# Mutating a minibinder against HU-beta

The target is the bacterial DNA-binding protein HU-beta.

Target sequence: MNKQDLIVAVAQQADIPKSVAGKAVDALIETVTGALKAGDTVALVGFGSFGVKERAARTGRNPQTGKAIEISAKKIPGFTPGKGLKDSVNG

Starting minibinder: SSRERLRRAILEALFRVIERSESPIKVSVFAFMAIAVAFGNQRALRQVEPKLRELARRTKNPEIRRILEEYVRMLEAKIAANEQ

Structure prediction before any mutation:
């Protein structure tokens, strides 16, 4: 299922025009992206949350030369399912 | 403006979905979409908060009420932070 398929499904399940569903889905994506870029989390109450985990900077080794190298910190976006979603998938 | 009228129409459609739904998950996602559509526009946020509060009062489903009340608390905190 791609984004367009999701928009069509949302419009159909919610009995709303496809253009309305598209704008709502776009707003959701943009809001989550912006919040995570700003270091915030996004909680969809009872569904799950979006957040960012940081992998700390560390020293590694160049496998070709054997010399130490610095590996920069990295932010890793992720989703943590809530109980309501877990229960629905298993019910 | 035409953009503002469109936003209001989108929000009204989303609120109708929330009002008709007996699914706590559907309510949660659609309530968040309504907030997202209004995000960055204080006038729109001031429309969304009281509507979610009204829907929380009207629902007979205690889980849906809890979800909507939590979103209302989040909105109230955001609005208060912007008014200092």
């Amino acid at each position: 299922m791609n984004k367009q398929d999701l928009i069509v499904a949302v419009a159909q399940q919610a009995d709303i025009p496809k253009s309305v569903a598209g704008k709502a889905v776009d707003a959701l994506i943009e809001t989550v992206t912006g919040a995570l870029k700003a270091g915030d989390t996004v909680a969809l109450v009872g569904f799950g949350s979006f957040g960012v985990k940081e992998r700390a900077a560390r020293t590694g080794r160049n496998p070709q030369t054997g010399k130490a190298i610095e590996i920069s910190a990295k932010k890793i976006p992720g989703f943590t399912p809530g109980k309501g979603l877990k229960d629905s998938v298993n019910g | 403006s035409s953009r503002e009228r469109l936003r209001r129409a989108i929000l009204e459609a989303l609120f109708r979905v929330i009002e008709r739904s007996e699914s706590p998950i559907k309510v949660s996602v659609f309530a968040f979409m309504a907030i997202a559509v209004a995000f960055g526009n204080q006038r729109a946020l001031r429309q969304v908060e009281p509507k979610l509060r009204e829907l929380a009062r009207r629902t007979k489903n205690p889980e849906i009420r809890r979800i909507l009340e939590e979103y209302v608390r989040m909105l109230e905190a955001k609005i208060a932070a912007n008014e200092q």

All structures and binding outcomes here are computed predictions, and none has been measured.

1. What does I25L do in the binder's second helix? Prediction: it strengthens binding. Isoleucine rests against the target's F47 and G84, and leucine keeps both while also reaching L85. Elsewhere, binder F39 picks up target T31, and binder Y71 picks up target L44. Moving the side chain's branch farther from the backbone probably suits this hydrophobic patch. The mutant becomes the running best.

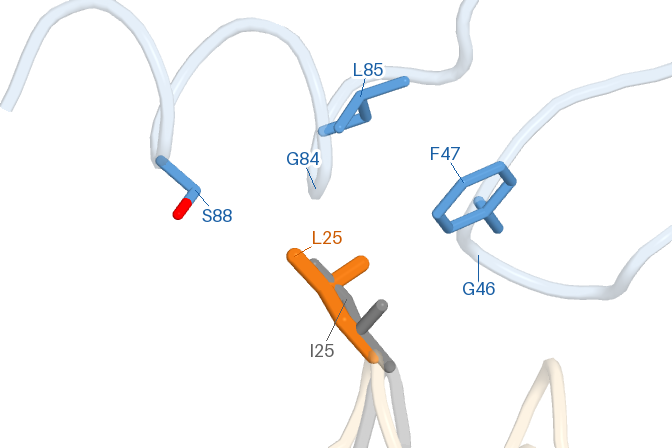
I25L near target F47, G84 and L85, with the old side chain gray, the new one orange and target residues blue. Each close-up shows one of several predicted models, with close polar atoms joined by dashes; the discussion ignores those that don't recur across predictions.

2. How does E12R/A13G in the first helix fare? Prediction: the effect is positive. Binder position 12 has no lasting contact either way, while position 13 goes from resting on target I16 to grazing A14 and I16. Binder R16 gains hydrogen bonds to the backbone of target A14 and D15, binder L6 meets target V20, and binder I10 leaves target K23. Losing a methyl group may let the helix settle differently, but neither mutation can be credited alone. Both are carried forward.

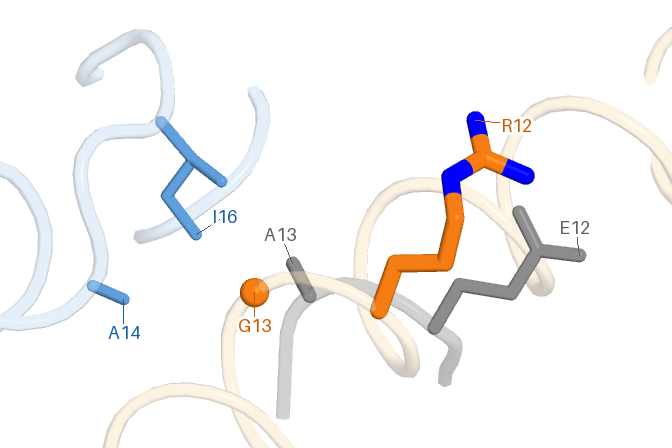
E12R/A13G with target A14 and I16.

3. What happens with I10S/K26I, which spans the first two helices? Prediction: binding is much weaker. Binder I10 lies against target V20 and A24, whereas serine hydrogen-bonds to the V20 backbone. Binder K26 hydrogen-bonds to target Q13, which isoleucine only brushes. Binder A9 gains target V20, and binder F39 loses target T31. The lost hydrophobic cover at position 10 is a plausible cause, though the mutations are not separated. The running best stands.

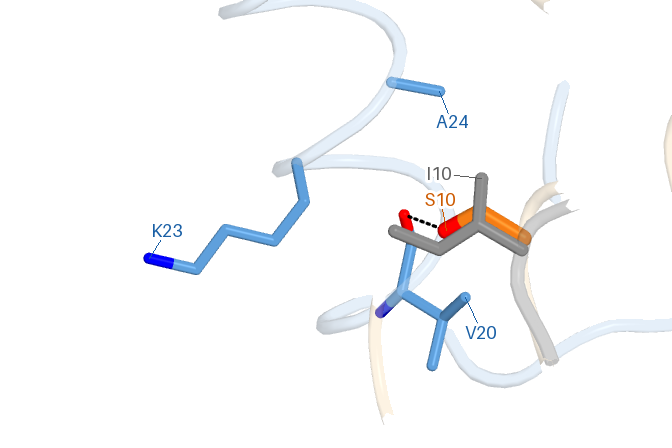
I10S beside target V20, K23 and A24.

4. What about I10L/F30R? Prediction: this mutant binds far worse. In the running best, binder I10 touches target V20 and A24, and binder F30 leans on target Q13. The mutant cannot be placed reliably on the target, so its contacts are unknown. Replacing an aromatic ring with a charged group is the more drastic change, but the leucine could also contribute. Neither mutation is kept.

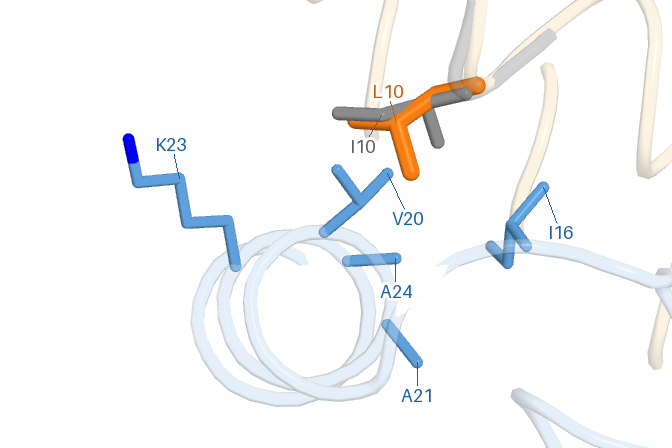
I10L among target I16, V20, K23 and A24.

5. How does S28L in the second helix affect binding? Prediction: the effect is strongly negative. The binder's small serine hydrogen-bonds to the backbone of V45, in a target loop. Leucine has no hydroxyl and needs more room, so it may both remove the bond and crowd the loop. No dependable bound structure emerges to confirm this, and serine stays.

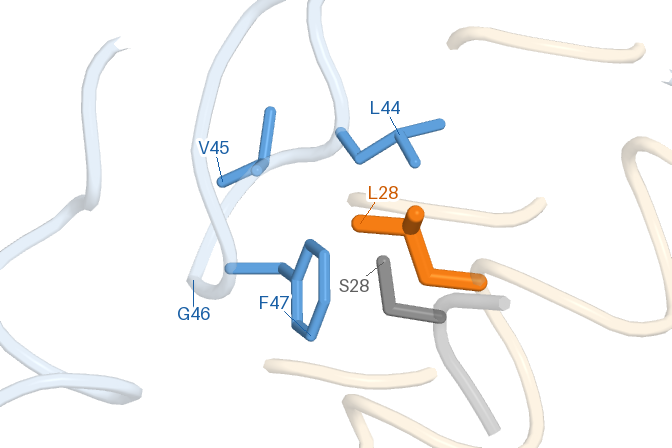
S28L next to target L44, V45, G46 and F47.

6. What does Y71S do in the fourth helix? Prediction: it weakens binding. Binder Y71 lies against target V45 and hydrogen-bonds to its backbone. Serine also has a hydroxyl, but seems too short to deliver it and makes no stable contact. Binder L25 gains target G46 and binder F32 gains target T31, apparently without making up the loss. Tyrosine is retained.

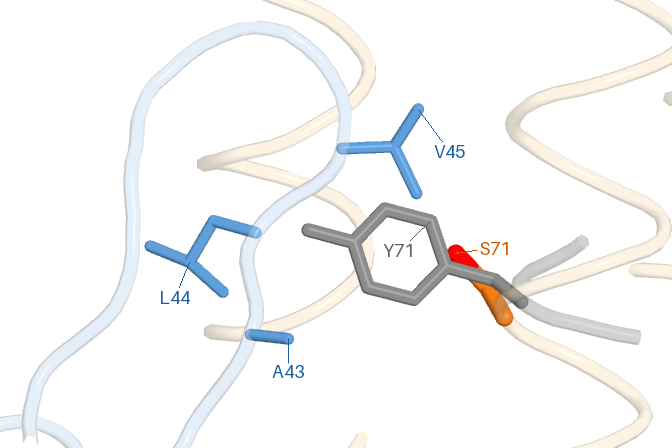
Y71S with target A43, L44 and V45.

7. Does R16K in the first helix make a difference? Prediction: binding is about the same. Binder R16 hydrogen-bonds to the backbone of target A14 and D15, while lysine keeps the positive charge but only skims D15. Those bonds seem to add little, perhaps because water can satisfy the same groups. The running best keeps its arginine.

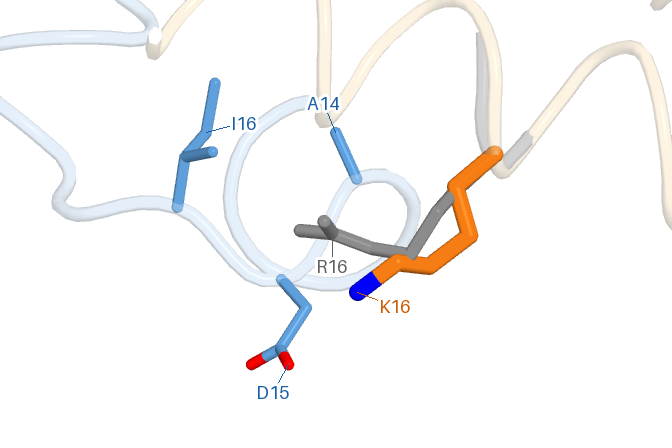
R16K near target A14, D15 and I16.

8. What comes of A36P in the second helix? Prediction: it greatly weakens binding. Binder A36 sits against target A27 and T31, and proline touches both as well as L28. Other contacts disappear, however: binder V17 with target Q13, binder F32 with target V32, and binder M33 with target A24. Proline lacks the backbone NH used in helical hydrogen bonding, so it probably distorts the helix and disturbs the wider interface. The mutation is dropped.

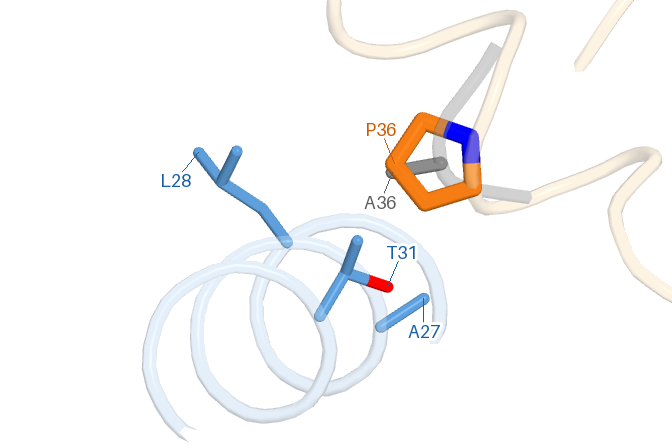
A36P alongside target A27, L28 and T31.

9. How does Y71W compare with the running best? Prediction: it binds much worse. Tryptophan rests on target L44, but lacks tyrosine's packing and backbone hydrogen bond at target V45. Target T31 also loses binder F39 while gaining binder F32. The larger ring probably cannot put its donor where tyrosine puts its hydroxyl, which suggests that being aromatic is not enough. Y71 stays in the binder.

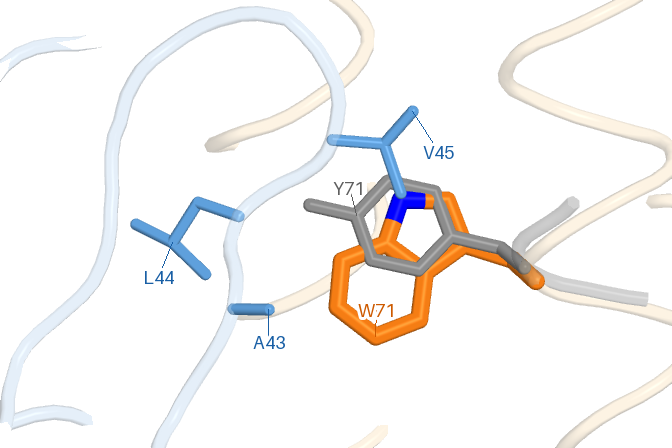
Y71W beside target A43, L44 and V45.

10. What is the effect of R16H? Prediction: it is roughly neutral. Arginine's hydrogen bonds to the backbone of target A14 and D15 vanish, and histidine finds no persistent partner. Histidine is shorter and mostly uncharged, so together with R16K this suggests that neither reach nor charge is critical here. The running best is unchanged.

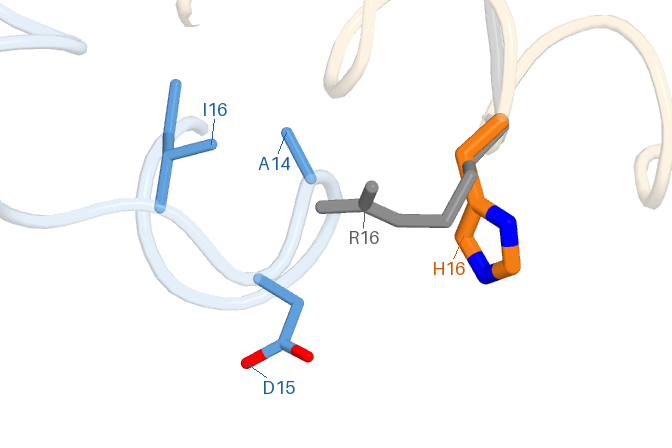
R16H with target A14, D15 and I16.

11. How does the binder respond to S28I? Prediction: binding weakens sharply. Isoleucine's side chain cannot reproduce serine's hydrogen bond to the target V45 backbone, and the modelled complex is too uncertain to show new contacts. As with leucine, a bulky nonpolar group seems a poor match for a close approach to polar backbone. The mutation is discarded.

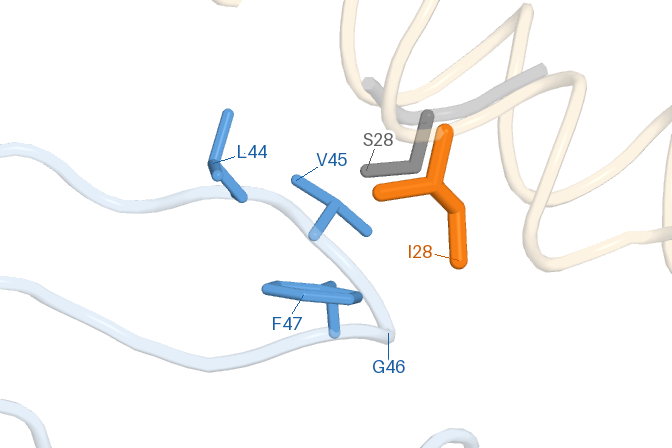
S28I near target L44, V45, G46 and F47.

12. What does K26T change in the second helix? Prediction: binding is essentially unchanged. Binder K26 hydrogen-bonds to target Q13, which the shorter threonine hardly reaches. That bond appears dispensable, hinting that I10S was the costlier part of I10S/K26I, although threonine is an imperfect stand-in for isoleucine. Lysine remains.

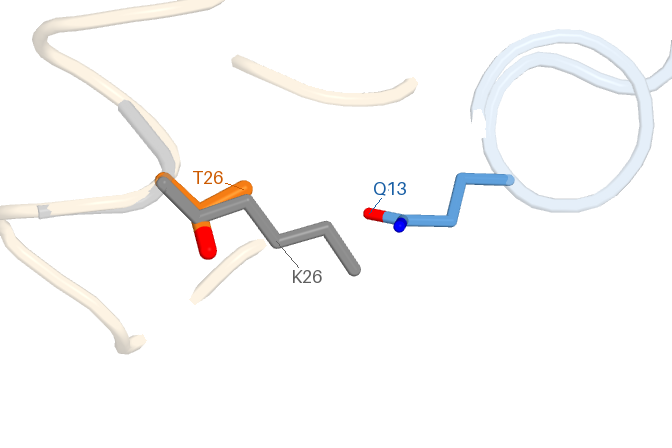
K26T beside target Q13.

13. Where does L25N/V29I leave the design? Prediction: it binds about as well as the running best. Binder L25 nestles against target F47, G84 and L85. Asparagine keeps F47, gives up L85, and hydrogen-bonds to target S88 and the G84 backbone. Binder position 29 touches target F47 as either valine or isoleucine. Polar bonds may substitute for lost packing, or the two mutations may offset each other. Neither is carried forward.

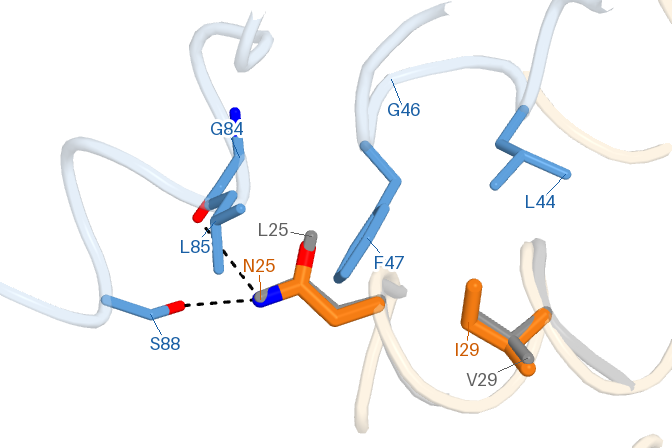
L25N/V29I among target F47, G84, L85 and S88.

14. What happens with S28R/M33I, both in the second helix? Prediction: there is a large negative effect. Binder S28 bonds to the target V45 backbone, while binder M33 fits against target V10, A24 and L28. The mutant has no trustworthy placement to compare with these. Another large residue at position 28 fits the earlier pattern, but replacing flexible methionine with branched isoleucine may also hurt. The running best holds.

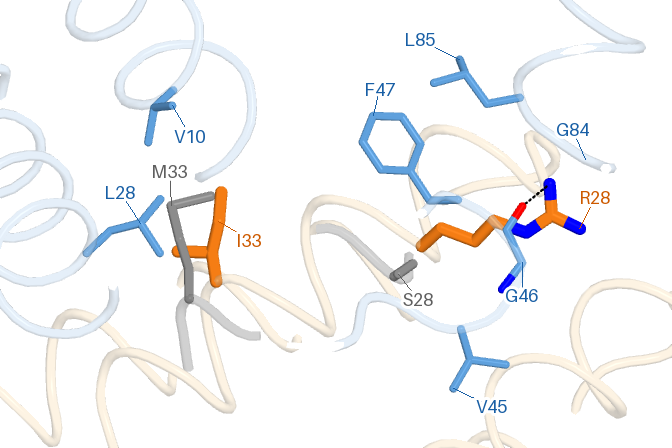
S28R/M33I with target V10, L28, V45, G46 and F47.

15. Does I67V in the fourth helix shift the outcome? Prediction: there is no appreciable change in binding. Isoleucine and valine both touch target V45. Both are hydrophobic and branch close to the backbone, and the smaller one appears sufficient for this contact. The running best keeps isoleucine.

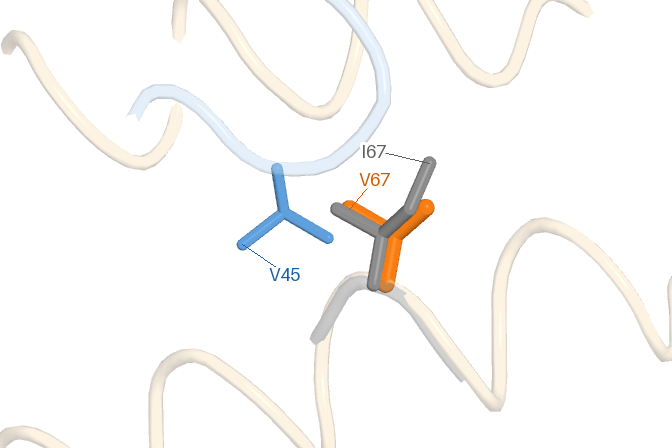
I67V next to target V45.

16. How does F30N in the second helix turn out? Prediction: it binds far worse. The binder's phenylalanine lies against target Q13, whereas asparagine holds no consistent contact. Binder K26 also loses its hydrogen bond to Q13, but K26T suggests that this costs little. The ring's packing is the likelier loss, although this modest contact does not fully explain so large a drop. Phenylalanine is kept.

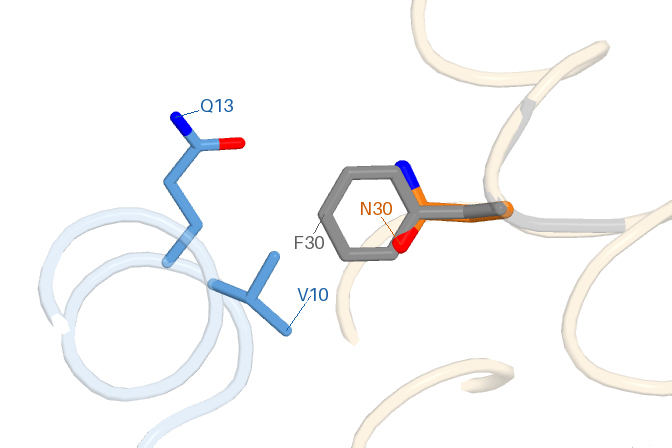
F30N near target V10 and Q13.

17. What does Y71M do? Prediction: it weakens binding substantially. Methionine only glances off target V45 and lacks tyrosine's hydrogen bond to that residue's backbone. Farther away, binder M33 loses target L28 and binder F39 loses target T31. A flexible hydrophobic chain seems unable to replace a rigid ring tipped with a hydroxyl, and the mutation is set aside.

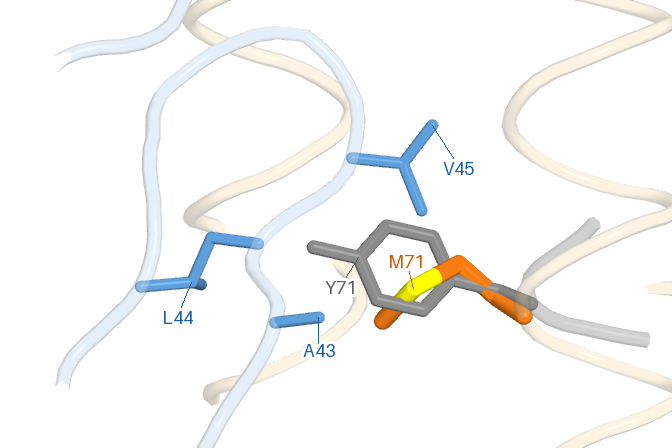
Y71M alongside target A43, L44 and V45.

18. What is the result of L6D in the first helix? Prediction: the mutant binds better. Binder L6 touches target V20 and K23. Aspartate gives up V20, but stays against K23 and forms a salt bridge with it. Pairing with the lysine's positive charge probably outweighs the lost hydrophobic contact. This mutant becomes the running best.

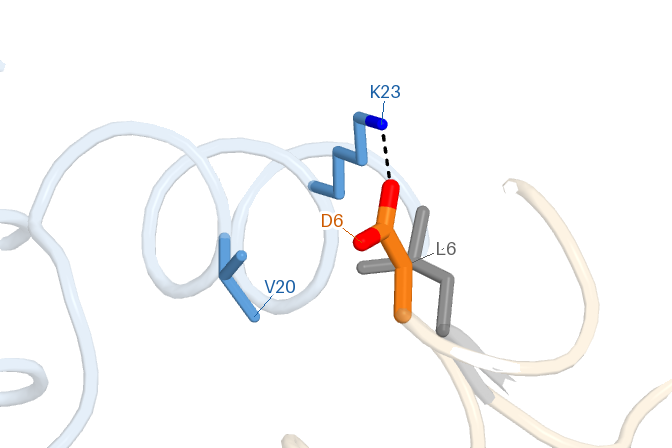
L6D with target V20 and K23.

The overall best design carries L6D/E12R/A13G/I25L. It is predicted to bind far better than the starting design, and its interface is modelled with confidence.

Final sequence: SSRERDRRAILRGLFRVIERSESPLKVSVFAFMAIAVAFGNQRALRQVEPKLRELARRTKNPEIRRILEEYVRMLEAKIAANEQ

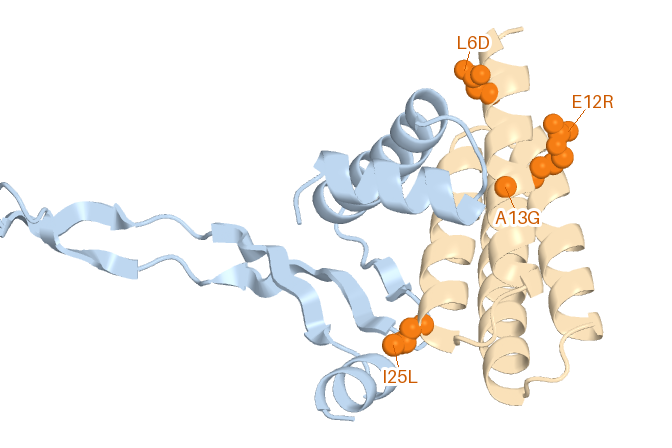
The final complex, with the target pale blue, the binder pale orange and the side chains that differ from the start as orange spheres.

What does HU-beta want from a binder? The predictions favor a largely hydrophobic second helix, with leucine at binder position 25 against target F47, G84 and L85, and phenylalanine at 30 against target Q13. Binder V29, F32, M33 and A36 extend this face over target residues including A24, A27, L28, L44 and F47, though F32 is never mutated, and V29 and M33 change only alongside other mutations.

Around target V45, the predictions favor precisely placed hydroxyls: a small serine at binder position 28 and a tyrosine at 71, each bonding to the target backbone. In the binder's first helix, they favor aspartate at 6 opposite target K23, the R12/G13 pair, and probably isoleucine at 10. Binder positions 16, 26 and 67 tolerate the single mutations tried.

The changes to avoid, on these predictions, are bulky residues at binder position 28, replacing the tyrosine at 71, trading the ring at 30 for a polar side chain, and putting proline into the helix at 36.